Designing a minibinder against a bacterial methylated-DNA–protein-cysteine methyltransferase

A positively charged arginine sits on a helix of this bacterial DNA repair enzyme, just past a loop that carries a phenylalanine, a proline and a glycine. This patch of methylated-DNA–protein-cysteine methyltransferase is the site for a minibinder of 63 residues.

The target sequence is: MQSALEPHIAVRRRNPGTKGGHHSRCLRPLETPLGAMLAGASDEGLGLLAFADQPNLESLLARLARDMGGGFERGDHPILDQLQIELEEYFNGPRKAFEVPLQLRGSDFQRAVWHGLAEIPWGQTESYGALAARVGFPGASRAVGSANGDNRLAIVLPCHRVLRADGGLSGYAGGVWRKRRLLELEQDRA

The starting binder is: MTLEEIWDVAMDLLEEKGIHDPKIPGKVLIALNRAIQKYDLESLTKEEITKIIEEIIEEVLAQ

Structure prediction before any mutation:
């Protein structure tokens, strides 16, 4: 799954030893039980976590590059190391909440929704309408759904926990099958 | 009109306009929410709501 952002696509070779690394936006593939993901971070926090096969990946990366003032370079970062550990703990055992720092770039409306997503506890769900009301936009279920579709941090911002009022799954950027698997994982260990 | 119907009109208009700058829809939604909080928009017709939202869109685009 790492092929979408291999060196031939994104990066010219850089001089070794000329970079301290603290200003770099680093991108790295991660393996998960639900498939390969791409993770991106800077010193300000995790800014990208997306499934490598999701259809909107290239447009998402382009929007992120504009929002962050530059593109990612393939590389390592301590925040990505922390993310990898936390994802392993989430899939294999006890972790129910993420501690990795986040860098959320988006419109004021998107950020309000994304912060609201972060408050939905592990093992619980919320309807689009309930979320809309809770984040200050009562009635705006469809607009909230659009912001969920633009989620930059799959799993960590738990848009998979938002359902239709009838319990239906609706959509998920990584595919409805992953949304179902995440919900099952959180119910099996609840 | 219900609040849900008002928001749906806004979403329809934003889709129709095909706005390329991804920050414009978010600014429109924030401005509409302020209008909903300040005025009794639920007492208005769909035609009146559509005109209000079109004005909001034009104001945001003029920025």
């Amino acid at each position: 799954m790492q092929s979408a952002l291999e060196p031939h696509i994104a990066v010219r070779r850089r001089n070794p030893g000329t970079k301290g690394g603290h200003h770099s936006r680093c991108l790295r593939p991660l393996e998960t039980p639900l498939g390969a993901m791409l993770a991106g971070a800077s010193d300000e926090g995790l800014g990208l976590l997306a499934f490598a096969d999701q259809p909107n990946l290239e447009s998402l990366l382009a929007r992120l590059a504009r929002d962050m003032g530059g593109g990612f370079e393939r590389g390592d970062h301590p925040i990505l190391d922390q993310l990898q550990i936390e994802l392993e703990e989430y899939f294999n055992g006890p972790r129910k909440a993420f501690e990795v720092p986040l860098q959320l770039r988006g419109s004021d409306f998107q950020r309000a929704v994304w912060h609201g997503l972060a408050e939905i506890p592990w093992g619980q769900t919320e309807s689009y309408g309930a979320l809309a009301a809770r984040v200050g936009f009562p009635g705006a279920s469809r607009a909230v759904g659009s912001a969920n579709g633009d989620n930059r941090l799959a799993i960590v911002l738990p848009c998979h926990r938002v359902l239709r009022a009838d319990g239906g799954l609706s959509g998920y950027a990584g595919g409805v099958w992953r949304k179902r698997r995440l919900l099952e994982l959180e119910q099996d260990r609840a | 009109m219900t609040l849900e119907e008002i928001w749906d009109v806004a979403m329809d208009l934003l889709e129709e306009k095909g706005i390329h700058d991804p920050k414009i829809p978010g600014k429109v939604l924030i401005a509409l929410n302020r209008a909903i909080q300040k005025y009794d928009l639920e007492s208005l017709t769909k035609e009146e709501i559509t005109k209000i939202i079109e004005e909001i869109i034009e104001e945001v685009l003029a920025q």

Every structure and binding outcome here comes from computation, and none is measured. Each mutant is built from, and compared with, the best design so far, called the reference. Mutations always refer to the binder.

1. E4K/M11I/Q37R alters both interface helices. The binder's Glu4 grazes target Gly139 and its Met11 lies against Arg142 and Ala143, both from helix 1, while Gln37 in helix 2 brushes Gly136. What does the trio do to binding? Predicted binding becomes much weaker. Lys4 and Ile11 keep the old contacts, Arg37 finds no lasting partner, and binder Asp8 gains a salt bridge to target Arg142. A positive charge near that arginine or a stiffer, branched side chain at position 11 could be responsible, but this mutant cannot separate the causes. The reference stays.

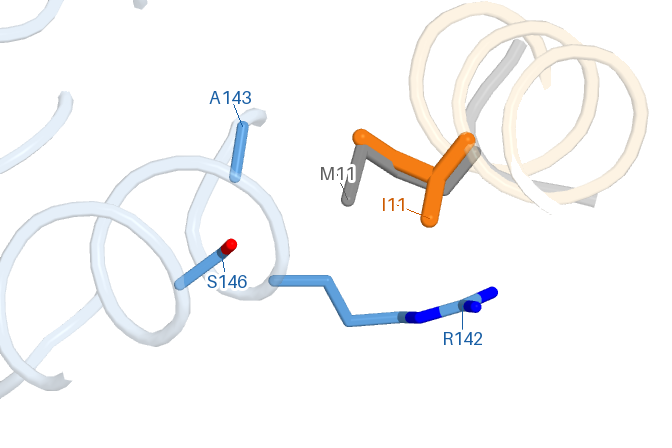
M11I beside target Arg142, Ala143 and Ser146, with the old side chain in gray, the new one in orange and target residues in blue. The close-ups each come from a single predicted structure, whose polar contacts are dashed; the discussion ignores those that don't recur across predictions.

2. E4F replaces the glutamate that skims target Gly139 with an aromatic ring. How does this affect binding? The prediction is badly impaired, and the mutation is dropped. The mutant cannot be placed reliably on the target, so there are no new contacts to read. Both mutants that remove Glu4 fare poorly, which suggests that its negative charge matters more than its faint contact implies.

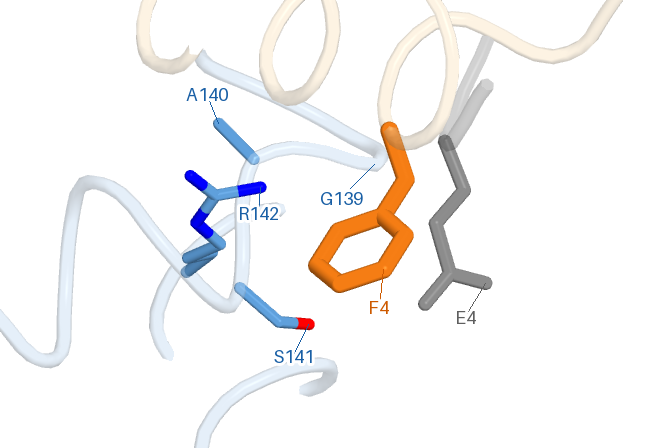
E4F, laid onto the earlier design's pose, near target Gly139, Ala140, Ser141 and Arg142.

3. Q37R, by itself, changes the helix 2 glutamine that only brushes target Gly136. True or false: binding changes very little? True, as modelled, and the reference is retained. Arg37 makes the same glancing contact, as might be expected at the rim of an interface. The first mutant's loss therefore more likely involves E4K or M11I.

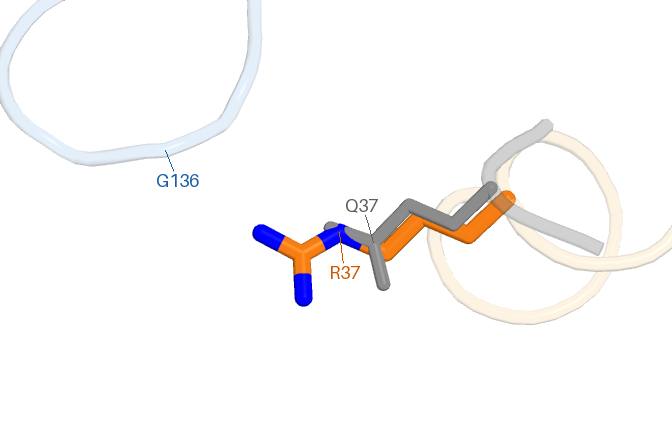
Q37R next to target Gly136.

4. W7F shrinks a helix 1 tryptophan that rests on target Phe137, Gly139 and Ala140 and hydrogen-bonds to the backbone of Pro138. Is the smaller ring beneficial? Yes, predicted binding improves, and this becomes the reference. Phe7 still covers Gly139 and Ala140 but gives up Phe137 and the hydrogen bond, and binder Ile30 loses touch with target Phe109. The contacts do not explain the gain, though a compact, nonpolar ring may settle more easily against these small loop residues.

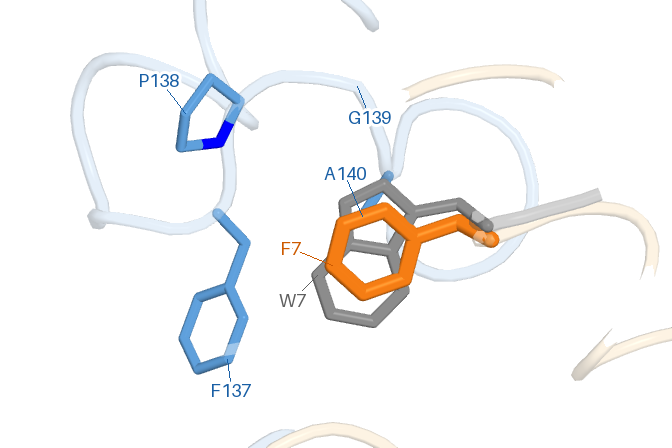
W7F against target Phe137, Pro138, Gly139 and Ala140.

5. G18E adds an acidic side chain to a binder loop, where the glycine has no lasting contact with the target. What is the consequence for binding? Essentially none is predicted, and Gly18 stays. Glu18 also remains clear of the target, which probably explains the indifference. Binder Ile30 regains its contact with target Phe109, without evident benefit.

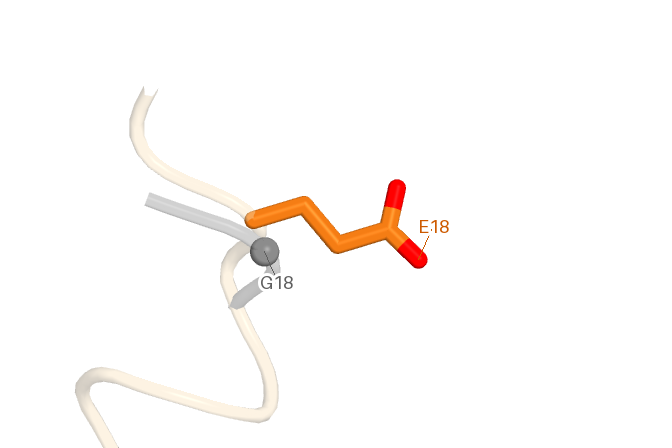
G18E, with no target residue close enough to be drawn.

6. L3Y/F7M/G26V changes the binder's Leu3, which leans on target Pro138, its Phe7, which covers Gly139 and Ala140, and its Gly26, which lightly meets Ser107 and Phe109 from helix 2. What happens to binding? It is predicted to suffer severely, and all three are discarded. No dependable bound arrangement emerges. Extra bulk at position 3 or 26 might push the helices off the target, or the flat ring at position 7 might be missed, but no single mutation can be blamed.

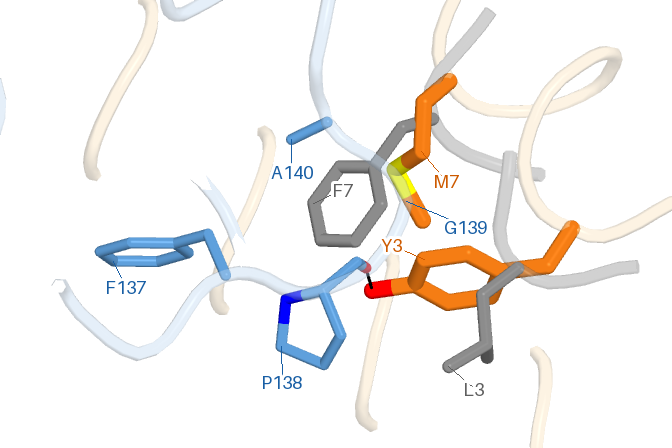
L3Y and F7M beside target Phe137, Pro138, Gly139 and Ala140.

7. K23H swaps a helix 2 lysine, in marginal contact with target Ser107, for histidine. True or false: binding stays much the same? False, since the computed binding improves, and His23 joins Phe7 in the reference. The histidine sits against the target's Gly106 and Ser107. A short, rigid ring plausibly makes a better seat on this loop than a long, flexible lysine.

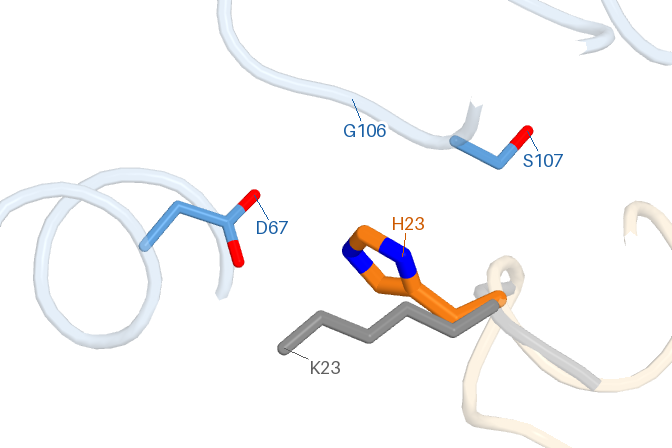
K23H near target Asp67, Gly106 and Ser107.

8. A35K lengthens a helix 2 alanine that makes no regular contact with the target. Does it help? No, it is predicted to be detrimental, so Ala35 is kept. Lys35 does not engage the target either, leaving the contacts silent on the cause. Alanine favors helices and fits in tight spaces, so the cost may lie in the binder's own fold.

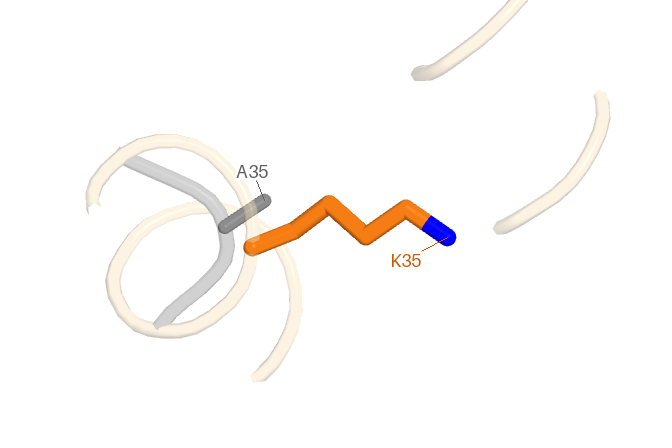
A35K, with no target residue near enough to appear.

9. F7Y/M11E/I30K makes three nonpolar positions more polar. In the reference, Phe7 covers target Gly139 and Ala140, Met11 lies along Arg142 and Ala143, and Ile30 nestles against Asp108 and Phe137. What follows for binding? It becomes far weaker in the prediction, and the reference holds. Tyr7 and Glu11 keep their predecessors' partners, while Lys30 forms a salt bridge with Asp108 and no longer rests on Phe137. Burying polar groups costs them their water, and the new ion pair may not repay that, although the individual effects are unresolved.

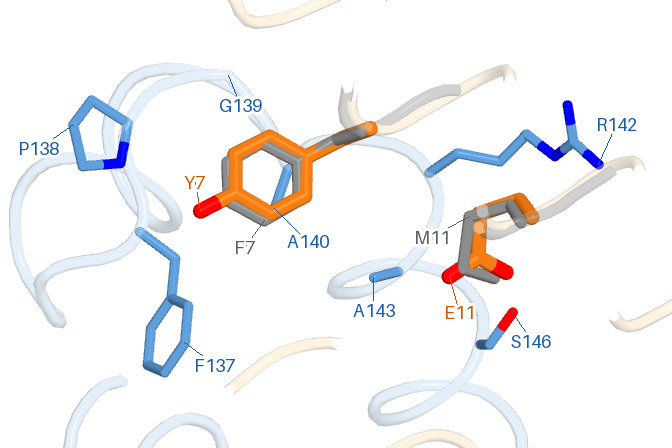
F7Y and M11E with target Phe137 through Ala140, Arg142, Ala143 and Ser146.

10. L44K puts a charge on a binder loop, in place of a leucine that does not steadily touch the target. How does binding respond? It is predicted to stay about level, and the mutation is not carried forward. Lys44 likewise lacks a target partner. Elsewhere, binder Asp21 picks up a salt bridge to target Arg66, which brings no clear advantage.

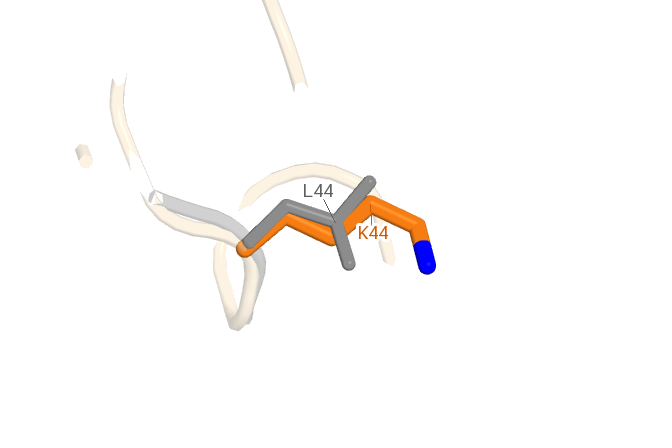
L44K, with no target residue within drawing range.

11. G18E returns, now on the reference containing His23, with the loop glycine still out of contact with the target. True or false: it makes little difference here? True, predicted binding is about the same, and Gly18 remains. Glu18 again finds no partner, while binder Pro22 loses its contact with target Gln110. The two results suggest that this side chain has little to do with the interface.

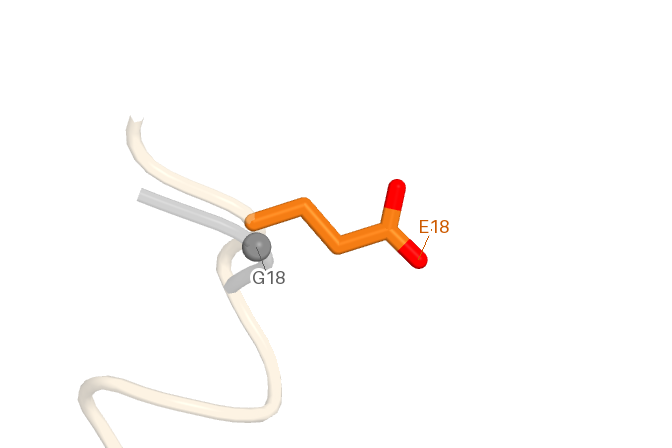
G18E in the His23 background, with no target residue close enough to show.

12. F7Y/D12E/N33Q makes three conservative swaps. The binder's Phe7 covers target Gly139 and Ala140, its Asp12 in helix 1 forms a salt bridge with Arg142, and its Asn33 in helix 2 hydrogen-bonds to the Gly136 backbone while resting on Phe137. Are the slightly larger side chains an advantage? No, modelled binding is weaker, and none is adopted. All those interactions survive, and Tyr7 even adds Phe137. The contacts offer no explanation, so the loss may come from subtler changes in geometry.

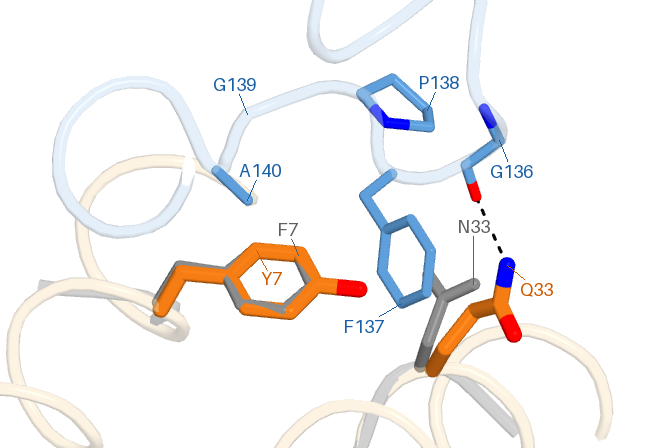
F7Y and N33Q along target Gly136, Phe137, Pro138, Gly139 and Ala140.

13. D12E alone adds one methylene to the aspartate paired with target Arg142. What does that do to binding? Predicted binding weakens, so Asp12 stays. Glu12 still makes the salt bridge, but the longer side chain probably pays more to hold itself in position. This mutation could account for the previous mutant's decline, which leaves F7Y and N33Q unjudged.

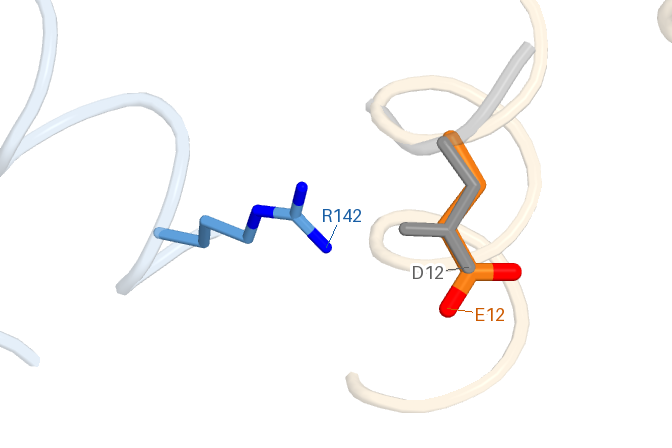
D12E facing target Arg142.

14. D8N/P22E/R34E redistributes charge. The binder's Asp8 in helix 1 grazes target Arg142, while in helix 2 its Pro22 rests against Arg63 and Gln110 and its Arg34 has no steady partner. What is the effect on binding? The prediction is enhanced, and all three enter the reference. Asn8 still only grazes Arg142, and Glu34 stays out of contact. Glu22 lies against Arg63, forms salt bridges with Arg63 and Arg152, and hydrogen-bonds to Gln110, though it also approaches the like charges of Asp67 and Asp150. These new bonds are the most plausible source of the gain, but P22E is never tested alone.

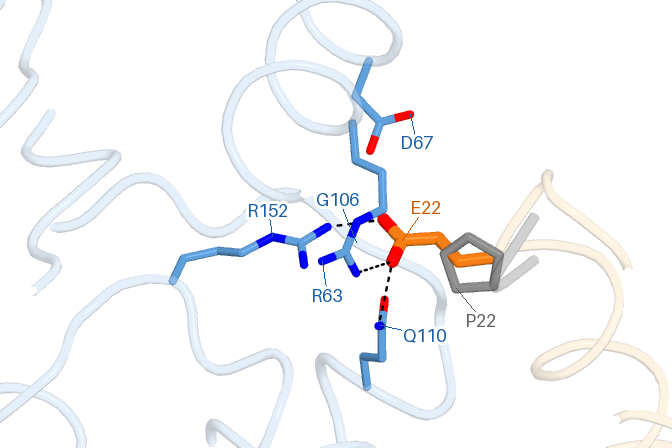
P22E among target Arg63, Asp67, Gly106, Gln110 and Arg152.

15. E15D shortens a helix 1 glutamate that also forms a salt bridge with target Arg142. True or false: binding scarcely changes? True, according to the prediction, and Glu15 is retained. Asp15 preserves the salt bridge, so this position seems less particular about length than position 12.

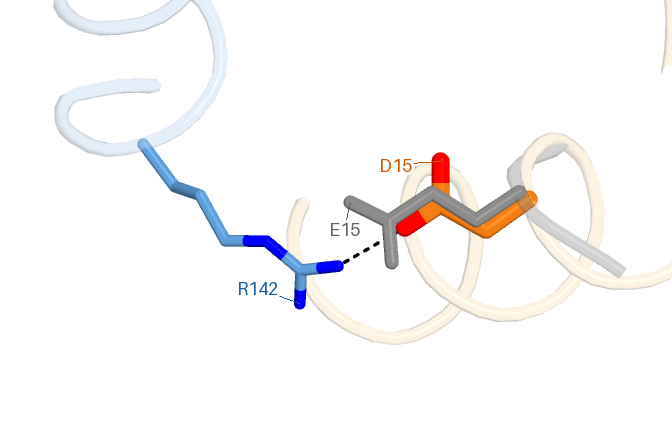
E15D beside target Arg142.

The best design overall is mutant 14, which carries W7F/D8N/P22E/K23H/R34E relative to the start. It is predicted to bind far better than the starting design, with a confidently modelled interface.

Its sequence is: MTLEEIFNVAMDLLEEKGIHDEHIPGKVLIALNEAIQKYDLESLTKEEITKIIEEIIEEVLAQ

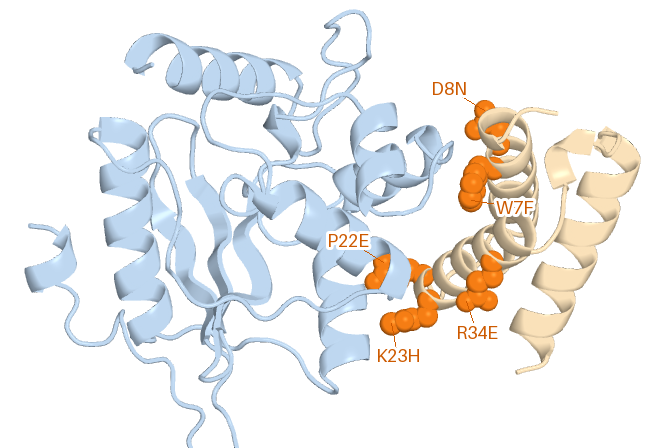
The whole final complex, with the target in pale blue, the binder in pale orange and the side chains that differ from the start as orange spheres.

So what does this target want? Along helix 1, the predictions favor nonpolar side chains on the target's loop and the adjoining helix: Leu3 on Pro138, Phe7 on Gly139 and Ala140, and Met11 on Arg142 and Ala143. Phenylalanine is preferred to tryptophan at position 7. Acidic side chains pair with target Arg142, with aspartate favored at position 12 and either acid accepted at position 15.

Along helix 2, the favored design places Glu22 between target Arg63 and Arg152, and His23 on Ser107, where it now also hydrogen-bonds to Asp67. The binder's nonpolar Leu29 meets Phe109 and Ala143, its Ile30 meets Asp108, Phe109 and Phe137, and its Asn33 supplies an amide for the Gly136 backbone.

The predictions argue against phenylalanine at position 4, glutamate at 12 and lysine at 35. Less certainly, because those mutations come in groups, they discourage charges at positions 11 and 30 and extra bulk at 3 and 26. The swaps tried alone at positions 18, 37 and 44 make little predicted difference, so the computed preference is to concentrate on side chains whose size and charge match the surface they face.